The target is a bacterial iron-sulfur cluster carrier protein. The site is an exposed edge strand and the helix lying beside it, and the binder is a 79-residue miniprotein. Every structure and binding outcome described here is computed, not measured.

Target sequence: MASDNEANLLPTPDQIESALEGVLDPELGVNIVALGLIYGIEVSPEGIVQLRMTMTTPACPLRTYLARQIAMQLSRIGGITGLRIEWVWDPPWTPEKMRPTARQQLGFPA

Starting binder: QLNGNEWTLQFPPSAKSIKARALFVMYFFLLQTPLGRRLFEASPETQRVYNDAMAGKRSDKEIERAFKKFIKEYERARQ

Structure prediction before any mutation:
Amino acid sequence: MASDNEANLLPTPDQIESALEGVLDPELGVNIVALGLIYGIEVSPEGIVQLRMTMTTPACPLRTYLARQIAMQLSRIGGITGLRIEWVWDPPWTPEKMRPTARQQLGFPA
Amino acid sequence: QLNGNEWTLQFPPSAKSIKARALFVMYFFLLQTPLGRRLFEASPETQRVYNDAMAGKRSDKEIERAFKKFIKEYERARQ
Repeated sequence: MASDNEANLLPTPDQIESALEGVLDPELGVNIVALGLIYGIEVSPEGIVQLRMTMTTPACPLRTYLARQIAMQLSRIGGITGLRIEWVWDPPWTPEKMRPTARQQLGFPA
Repeated sequence: QLNGNEWTLQFPPSAKSIKARALFVMYFFLLQTPLGRRLFEASPETQRVYNDAMAGKRSDKEIERAFKKFIKEYERARQ
């Protein structure tokens, strides 16, 4: 009767990545996963999600905006106790990191 | 929290519902603003509710109500 899923089951990195597809870059209108902005996802035993991610341009207001949208998406997943985002710039993002569908949507060569 | 290349957020232990956690996210980001800090610092009641929530001493519903109230107060003060 009691649900262990709420207390003892941690989301996988794949489940986190899928949730992040709900977060759009506010200038490009494409989700941050399809843009290739996520460099790493880890989930600690305590339920802290650690993201290594980048941006197409480093800007303080954009970092805050994305952190909020990410936190909102992850708030829907049980087992998460916190979120840590490490903003990384190496390797530099390039358009080649985008998924093919995002490249097509934005008019880049396939 | 937005210092350097790292950003962190920790949910209150008793915020188990999606609604309570979503409201906490909104509340947390408002506290990062100068206005939000001033409103928080001017209200011992708000500070007590926050501390209780982080200590797991409030129900999910009480947390939901308190965060929603603060968000409304912030929006009114911003006008």

The binder's second strand pairs with the target's edge: binder Asn5, Trp7, Leu9 and Phe11 make backbone hydrogen bonds to target Trp87, Ile85, Leu83 and Thr81, respectively. The binder's first helix runs along the target helix from Thr64 to Arg76. This design is the first incumbent, the best so far, on which each mutant is built and against which it is judged.

The first mutant combines Trp7 to Tyr with Val25 to Thr. Trp7, on the pairing strand, rests against target Ala67, Leu83 and Ile85, while Val25, on the first helix, meets target Ala71 and Met72. The pair makes for a far worse predicted binder, with no reliable placement on the target. Adding hydroxyls at two hydrophobic contacts may be the cause, though neither substitution can be blamed alone.

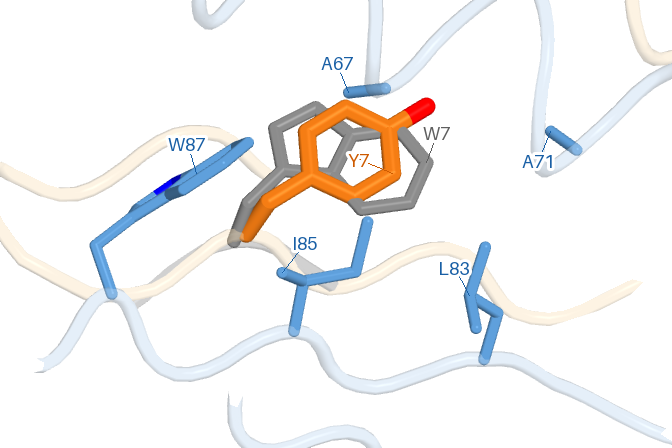
Trp7 to Tyr, with the old side chain gray, the new one orange, and target Ala67, Ala71, Leu83, Ile85 and Trp87 blue. The close-ups each come from a single predicted structure, whose polar contacts are dashed; the description keeps to bonds found in a majority of the models.

Phe29 to Leu replaces a ring on the first helix that lies across target Thr64, Ala67 and Arg68. This mutant is expected to bind far less tightly than the incumbent. Leu29 keeps only Arg68, probably because it is too short to cover the same stretch of helix.

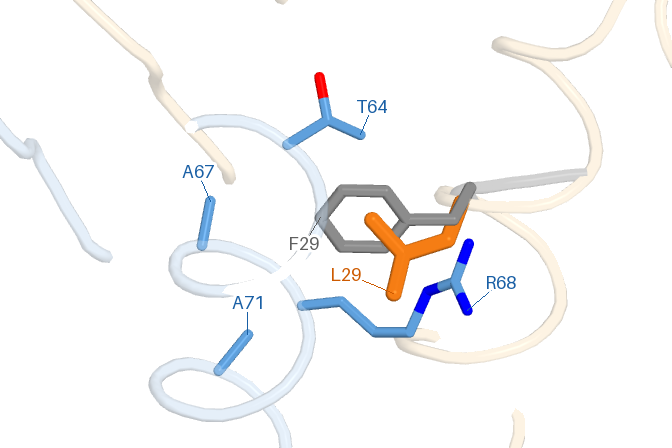
Phe29 to Leu beside target Thr64, Ala67, Arg68 and Ala71.

Phe29 to Met puts a flexible chain in place of that same ring over target Thr64, Ala67 and Arg68. The model suggests that affinity ends up lower, though the loss is smaller than with leucine. Met29 also touches only Arg68. Its flexibility may let it fit somewhat better, without replacing the flat aromatic face.

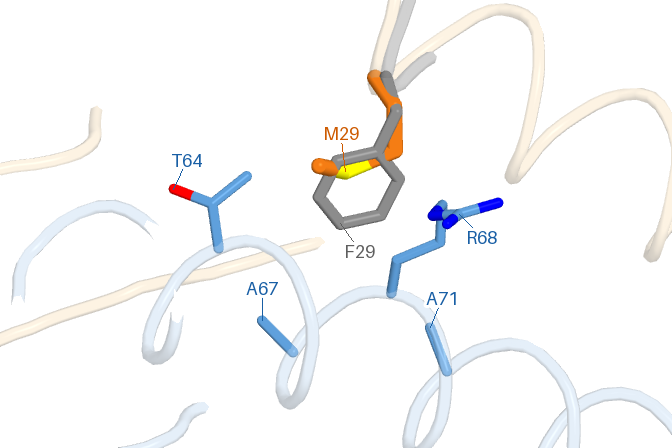
Phe29 to Met beside target Thr64, Ala67, Arg68 and Ala71.

Val25 to Ile adds a carbon to the side chain facing target Ala71 and Met72. Predicted affinity is essentially neither gained nor lost, and valine stays. Ile25 has the same partners, so the extra bulk seems tolerated but of little use.

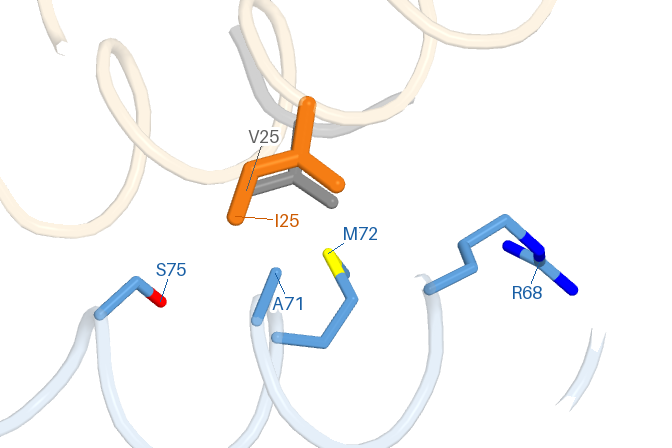
Val25 to Ile near target Arg68, Ala71, Met72 and Ser75.

Trp7 to Glu comes paired with Arg21 to Leu. Trp7 covers target Ala67, Leu83 and Ile85; Arg21, on the first helix, leans on target Ser75 and hydrogen-bonds to the backbone of Ser75 and Ile77. Against the incumbent, this mutant is predicted to lose heavily. No dependable complex emerges. A carboxylate on a hydrophobic patch and the loss of arginine's hydrogen bonds could each contribute.

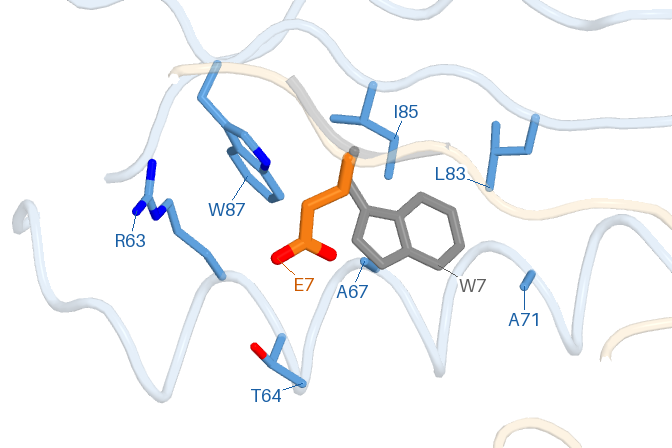
Trp7 to Glu among target residues including Ala67, Leu83, Ile85 and Trp87.

Another mutant joins Leu9 to His with Arg21 to Ser. Leu9 pairs through its backbone with target Leu83, and Arg21 reaches the target backbone at Ser75 and Ile77. The mutant is modelled as associating far less readily, and its position on the target is uncertain. Serine is presumably too short to stand in for arginine, but the histidine may also do harm.

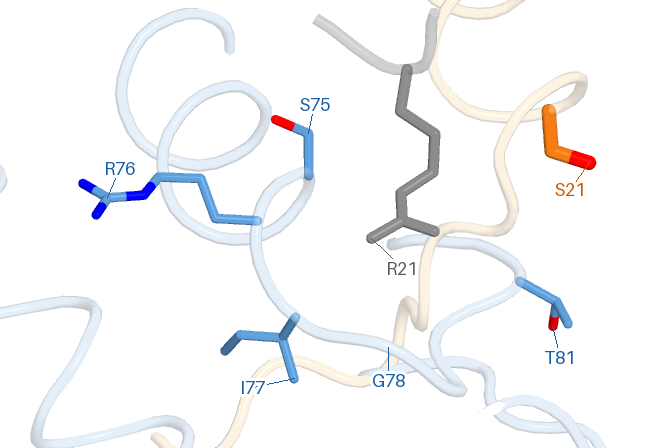
Arg21 to Ser, laid onto the earlier design's pose, near target Ser75, Arg76, Ile77, Gly78 and Thr81.

Arg78 to Lys alters a residue in the binder's fourth helix that has no lasting contact with the target. It makes for a practically unchanged binder in the prediction and is not kept. Lys78 also stays clear of the interface, and a new packing contact between binder Glu6 and its salt-bridge partner, target Arg84, brings no evident benefit.

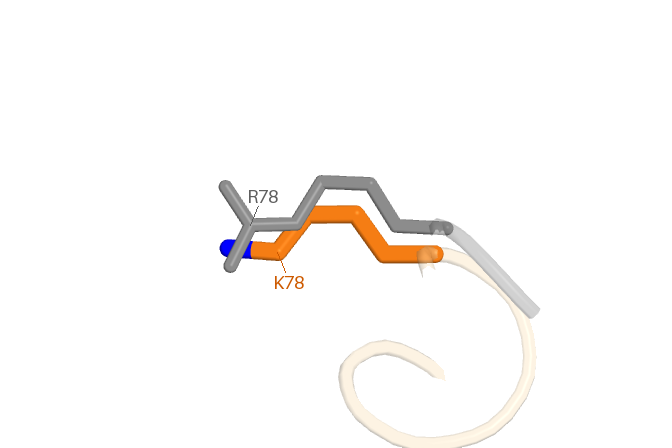
Arg78 to Lys, with no target residue close enough to draw.

Gly4 to Arg adds a side chain in the loop before the pairing strand, where the binder backbone hydrogen-bonds to target Arg63. This mutant is expected to bind about as tightly as the incumbent, so glycine remains. Arg4 keeps the bond, and binder Glu6 again settles against target Arg84. A contact made by the backbone plausibly cares little about the side chain.

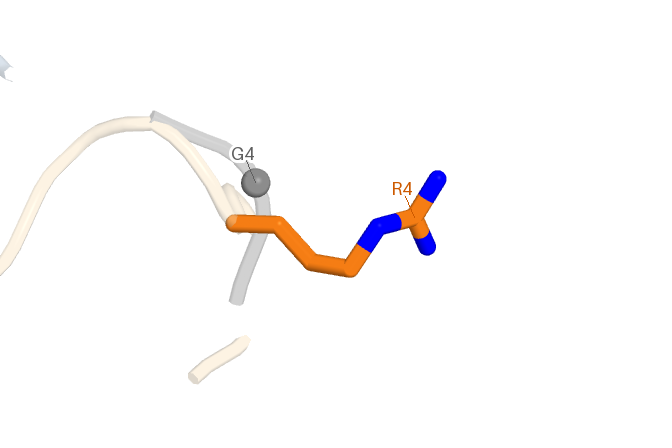
Gly4 to Arg, with no target residue close enough to draw.

Trp7 to Leu puts a smaller, aliphatic residue where the indole meets target Ala67, Leu83 and Ile85. The model suggests that this leaves affinity far higher, and the mutant becomes the incumbent. Leu7 gives up Ala67 but retains Leu83, Ile85 and the backbone pairing, while binder Asn5 gains a hydrogen bond to target Arg63. Leucine may let the strand seat more comfortably while keeping the patch hydrophobic.

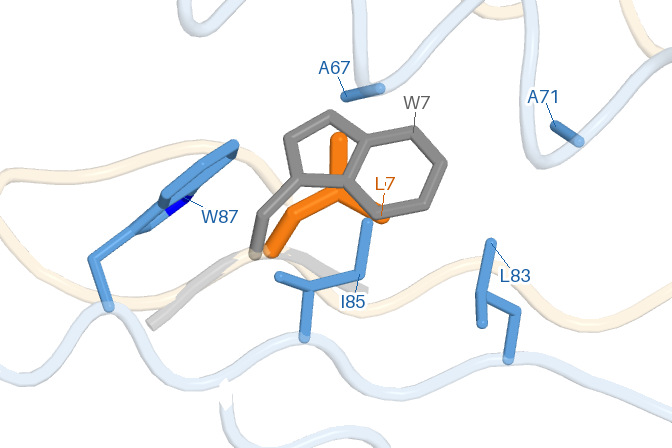
Trp7 to Leu among target Ala67, Ala71, Leu83, Ile85 and Trp87.

With Leu7 in place, Asn5 to Val and Phe11 to Gln change the loops at both ends of the strand. Asn5 hydrogen-bonds to target Arg63, Trp89 and the Trp87 backbone; Phe11 nestles against target Ser75, Ile80 and Thr81 and pairs with the Thr81 backbone. Much predicted affinity is lost, and no trustworthy pose remains. The mutant removes both a polar anchor and a hydrophobic one, and either loss might be responsible.

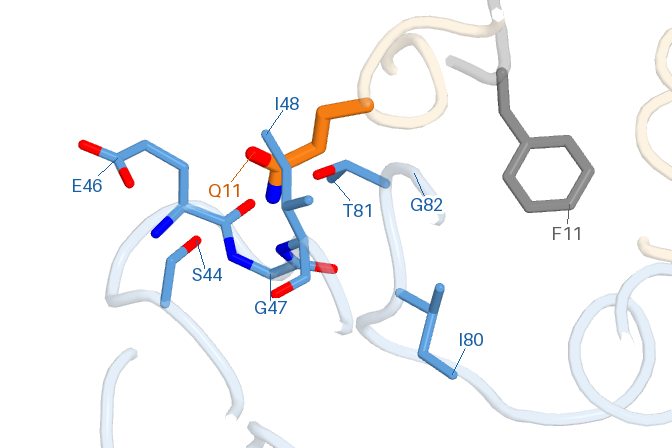
Phe11 to Gln, laid onto the earlier design's pose, near target residues including Ile48, Ile80, Thr81 and Gly82.

Tyr27 to Val changes a first-helix position with no persistent target contact. It is predicted to win on binding and is carried forward with Leu7. Val27 does not engage the target either, although binder Ala22 regains the contact with target Met72 that it had in the starting design. The effect may be indirect, through how the helix sits, but the contacts do not settle it.

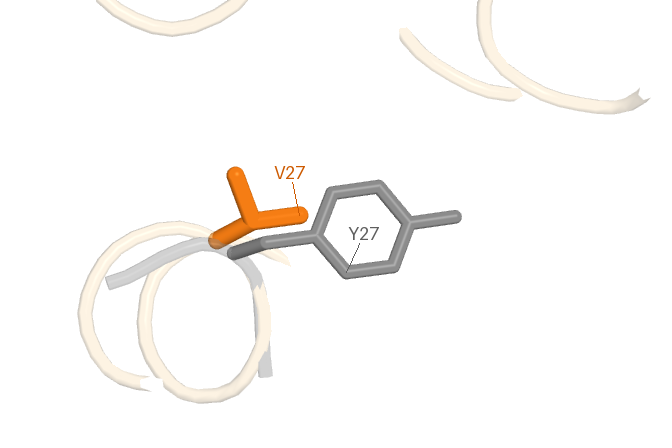
Tyr27 to Val, with no target residue close enough to draw.

Ile18 to Glu places an acid early in the first helix, where isoleucine lies against target Arg76. The result is a binder of about the same computed strength, and Ile18 stays. Glu18 still rests on Arg76 without forming a salt bridge, so nearby opposite charges do not guarantee a gain.

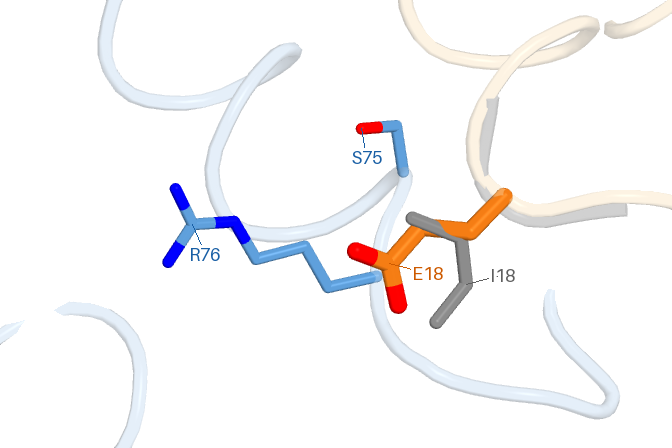
Ile18 to Glu beside target Ser75 and Arg76.

Phe29 to Tyr adds a hydroxyl to the ring covering target Thr64, Ala67 and Arg68. This mutant is expected to bind far less tightly than the incumbent. Tyr29 touches the same residues, so the contacts leave the loss unexplained. Perhaps the hydroxyl is crowded, or is shielded from water without finding a partner.

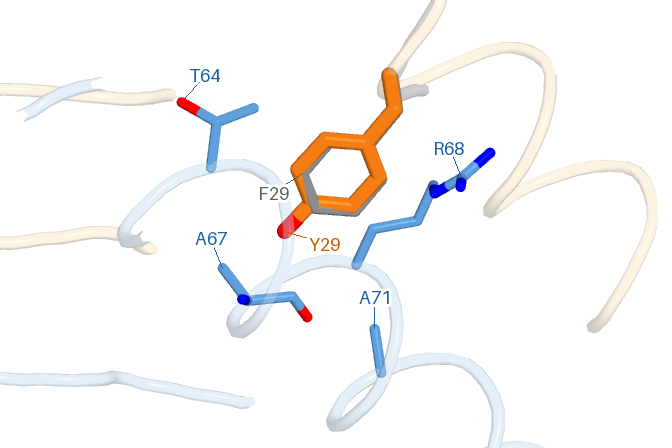
Phe29 to Tyr beside target Thr64, Ala67, Arg68 and Ala71.

Ala22 to Ser and Met26 to Glu come together, a turn apart on the first helix. Ala22 sits against target Met72, which Met26 only grazes. The model suggests that affinity rises, and both substitutions join the incumbent. Ser22 just brushes target Met72 and Ser75, whereas Glu26 lies along Met72 and forms a salt bridge with target Arg68. That bridge is an attractive explanation, but neither substitution is tested alone.

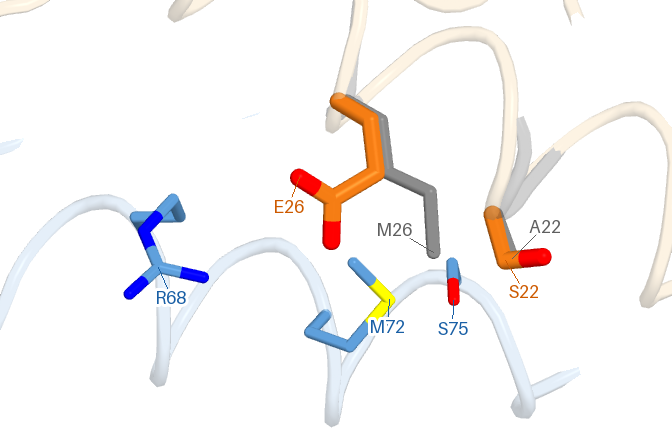
Ala22 to Ser and Met26 to Glu facing target Arg68, Met72 and Ser75.

Leu9 to Tyr is combined with Arg21 to Asn. Leu9 pairs with target Leu83, and in this incumbent Arg21 hydrogen-bonds to the target backbone at Leu74, Ser75, Ile77 and Ile80. A great deal of predicted affinity is lost. Tyr9 preserves the pairing, but Asn21 merely touches Ser75. Binder Leu2 and Leu7 lose their hold on target Trp87, while binder Phe11 picks up target Leu74 and Gly82. The missing hydrogen bonds are a likely cause, though the tyrosine may share the blame.

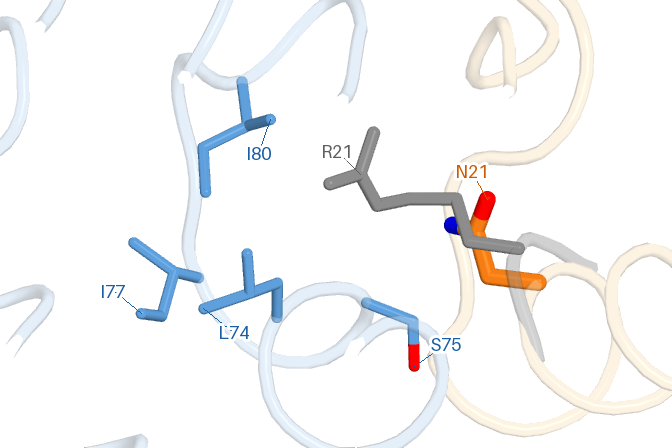
Arg21 to Asn near target Leu74, Ser75, Ile77 and Ile80.

Arg21 to Trp changes only the residue that bonds to the target backbone at Leu74, Ser75, Ile77 and Ile80. Against the incumbent, it loses by a wide margin on computed binding. Trp21 lies against target Leu74, Ser75 and Ile80 and bonds instead to the Ala71 backbone. Binder Phe11 leaves target Ser75, and binder Ile18 leaves target Arg76. Arginine probably caps the carbonyls exposed where the target helix ends, a job that a bulky, neutral indole does poorly.

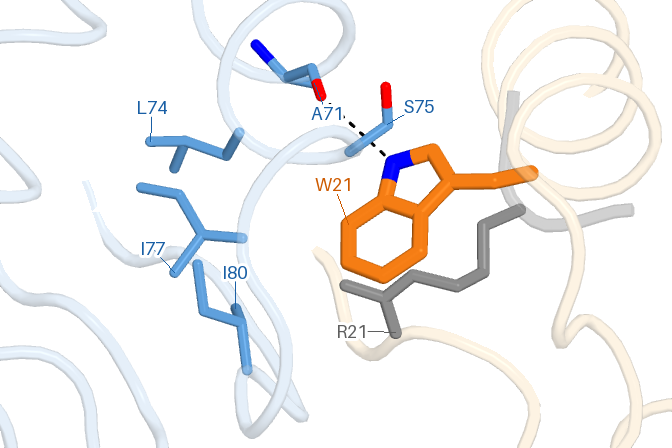
Arg21 to Trp near target Ala71, Leu74, Ser75, Ile77 and Ile80.

Leu7 to Trp restores the starting residue where leucine now touches target Ile85 and Trp87. The mutant is modelled as associating less readily, so leucine stays. Trp7 again contacts target Ala67, Leu83 and Ile85 and keeps the pairing, but binder Leu2 loses target Trp87, and binder Arg21 loses its bond to target Leu74. This fits the idea that the large ring is accommodated at the expense of contacts elsewhere.

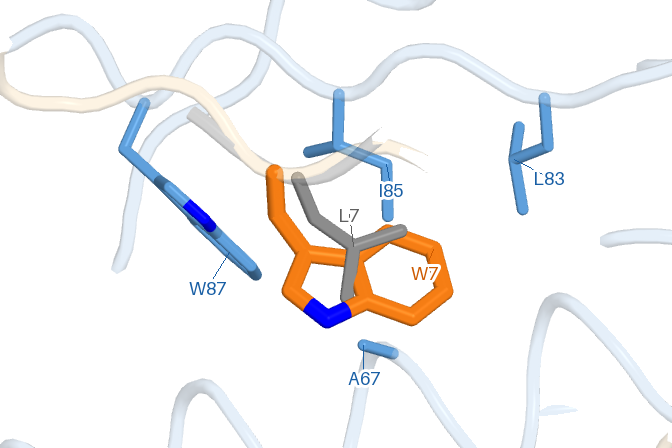
Leu7 to Trp among target Ala67, Leu83, Ile85 and Trp87.

The best design overall carries Trp7 to Leu, Ala22 to Ser, Met26 to Glu and Tyr27 to Val. It is predicted to bind far better than the start, with a confidently modelled interface.

Final binder: QLNGNELTLQFPPSAKSIKARSLFVEVFFLLQTPLGRRLFEASPETQRVYNDAMAGKRSDKEIERAFKKFIKEYERARQ

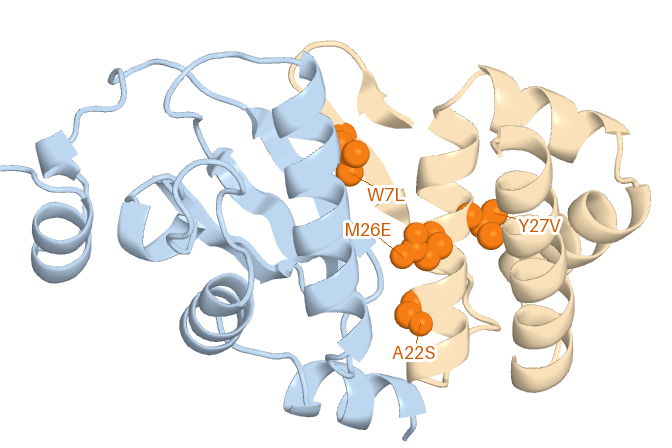
The whole final complex, with the target pale blue, the binder pale orange and the side chains that differ from the start as orange spheres.

For this target, the predictions favor a binder that pairs its backbone with the edge from Thr81 to Trp87 and lays a helix alongside. On the binder strand, position 7 does better with compact, hydrophobic leucine than with tryptophan. Around it, the best design retains Leu2 against target Trp87, Asn5 bonded to target Arg63, Glu6 bridged to target Arg84, and Leu9 and Phe11 completing the pairing, though none of these is varied alone. On the binder helix, the predictions favor arginine at 21 for the backbone at the end of the target helix, valine or isoleucine at 25 against target Ala71 and Met72, and phenylalanine at 29. They also favor valine at 27, away from the interface, and Ser22 together with Glu26, which sets an acid opposite target Arg68.

The changes to avoid are leucine, methionine or tyrosine at 29 and the removal of Arg21. Polar residues at 7, 9, 11 and 25 and valine at 5 are suspect too, although they appear only in double mutants. The substitutions tried at binder positions 4, 18 and 78 make little predicted difference.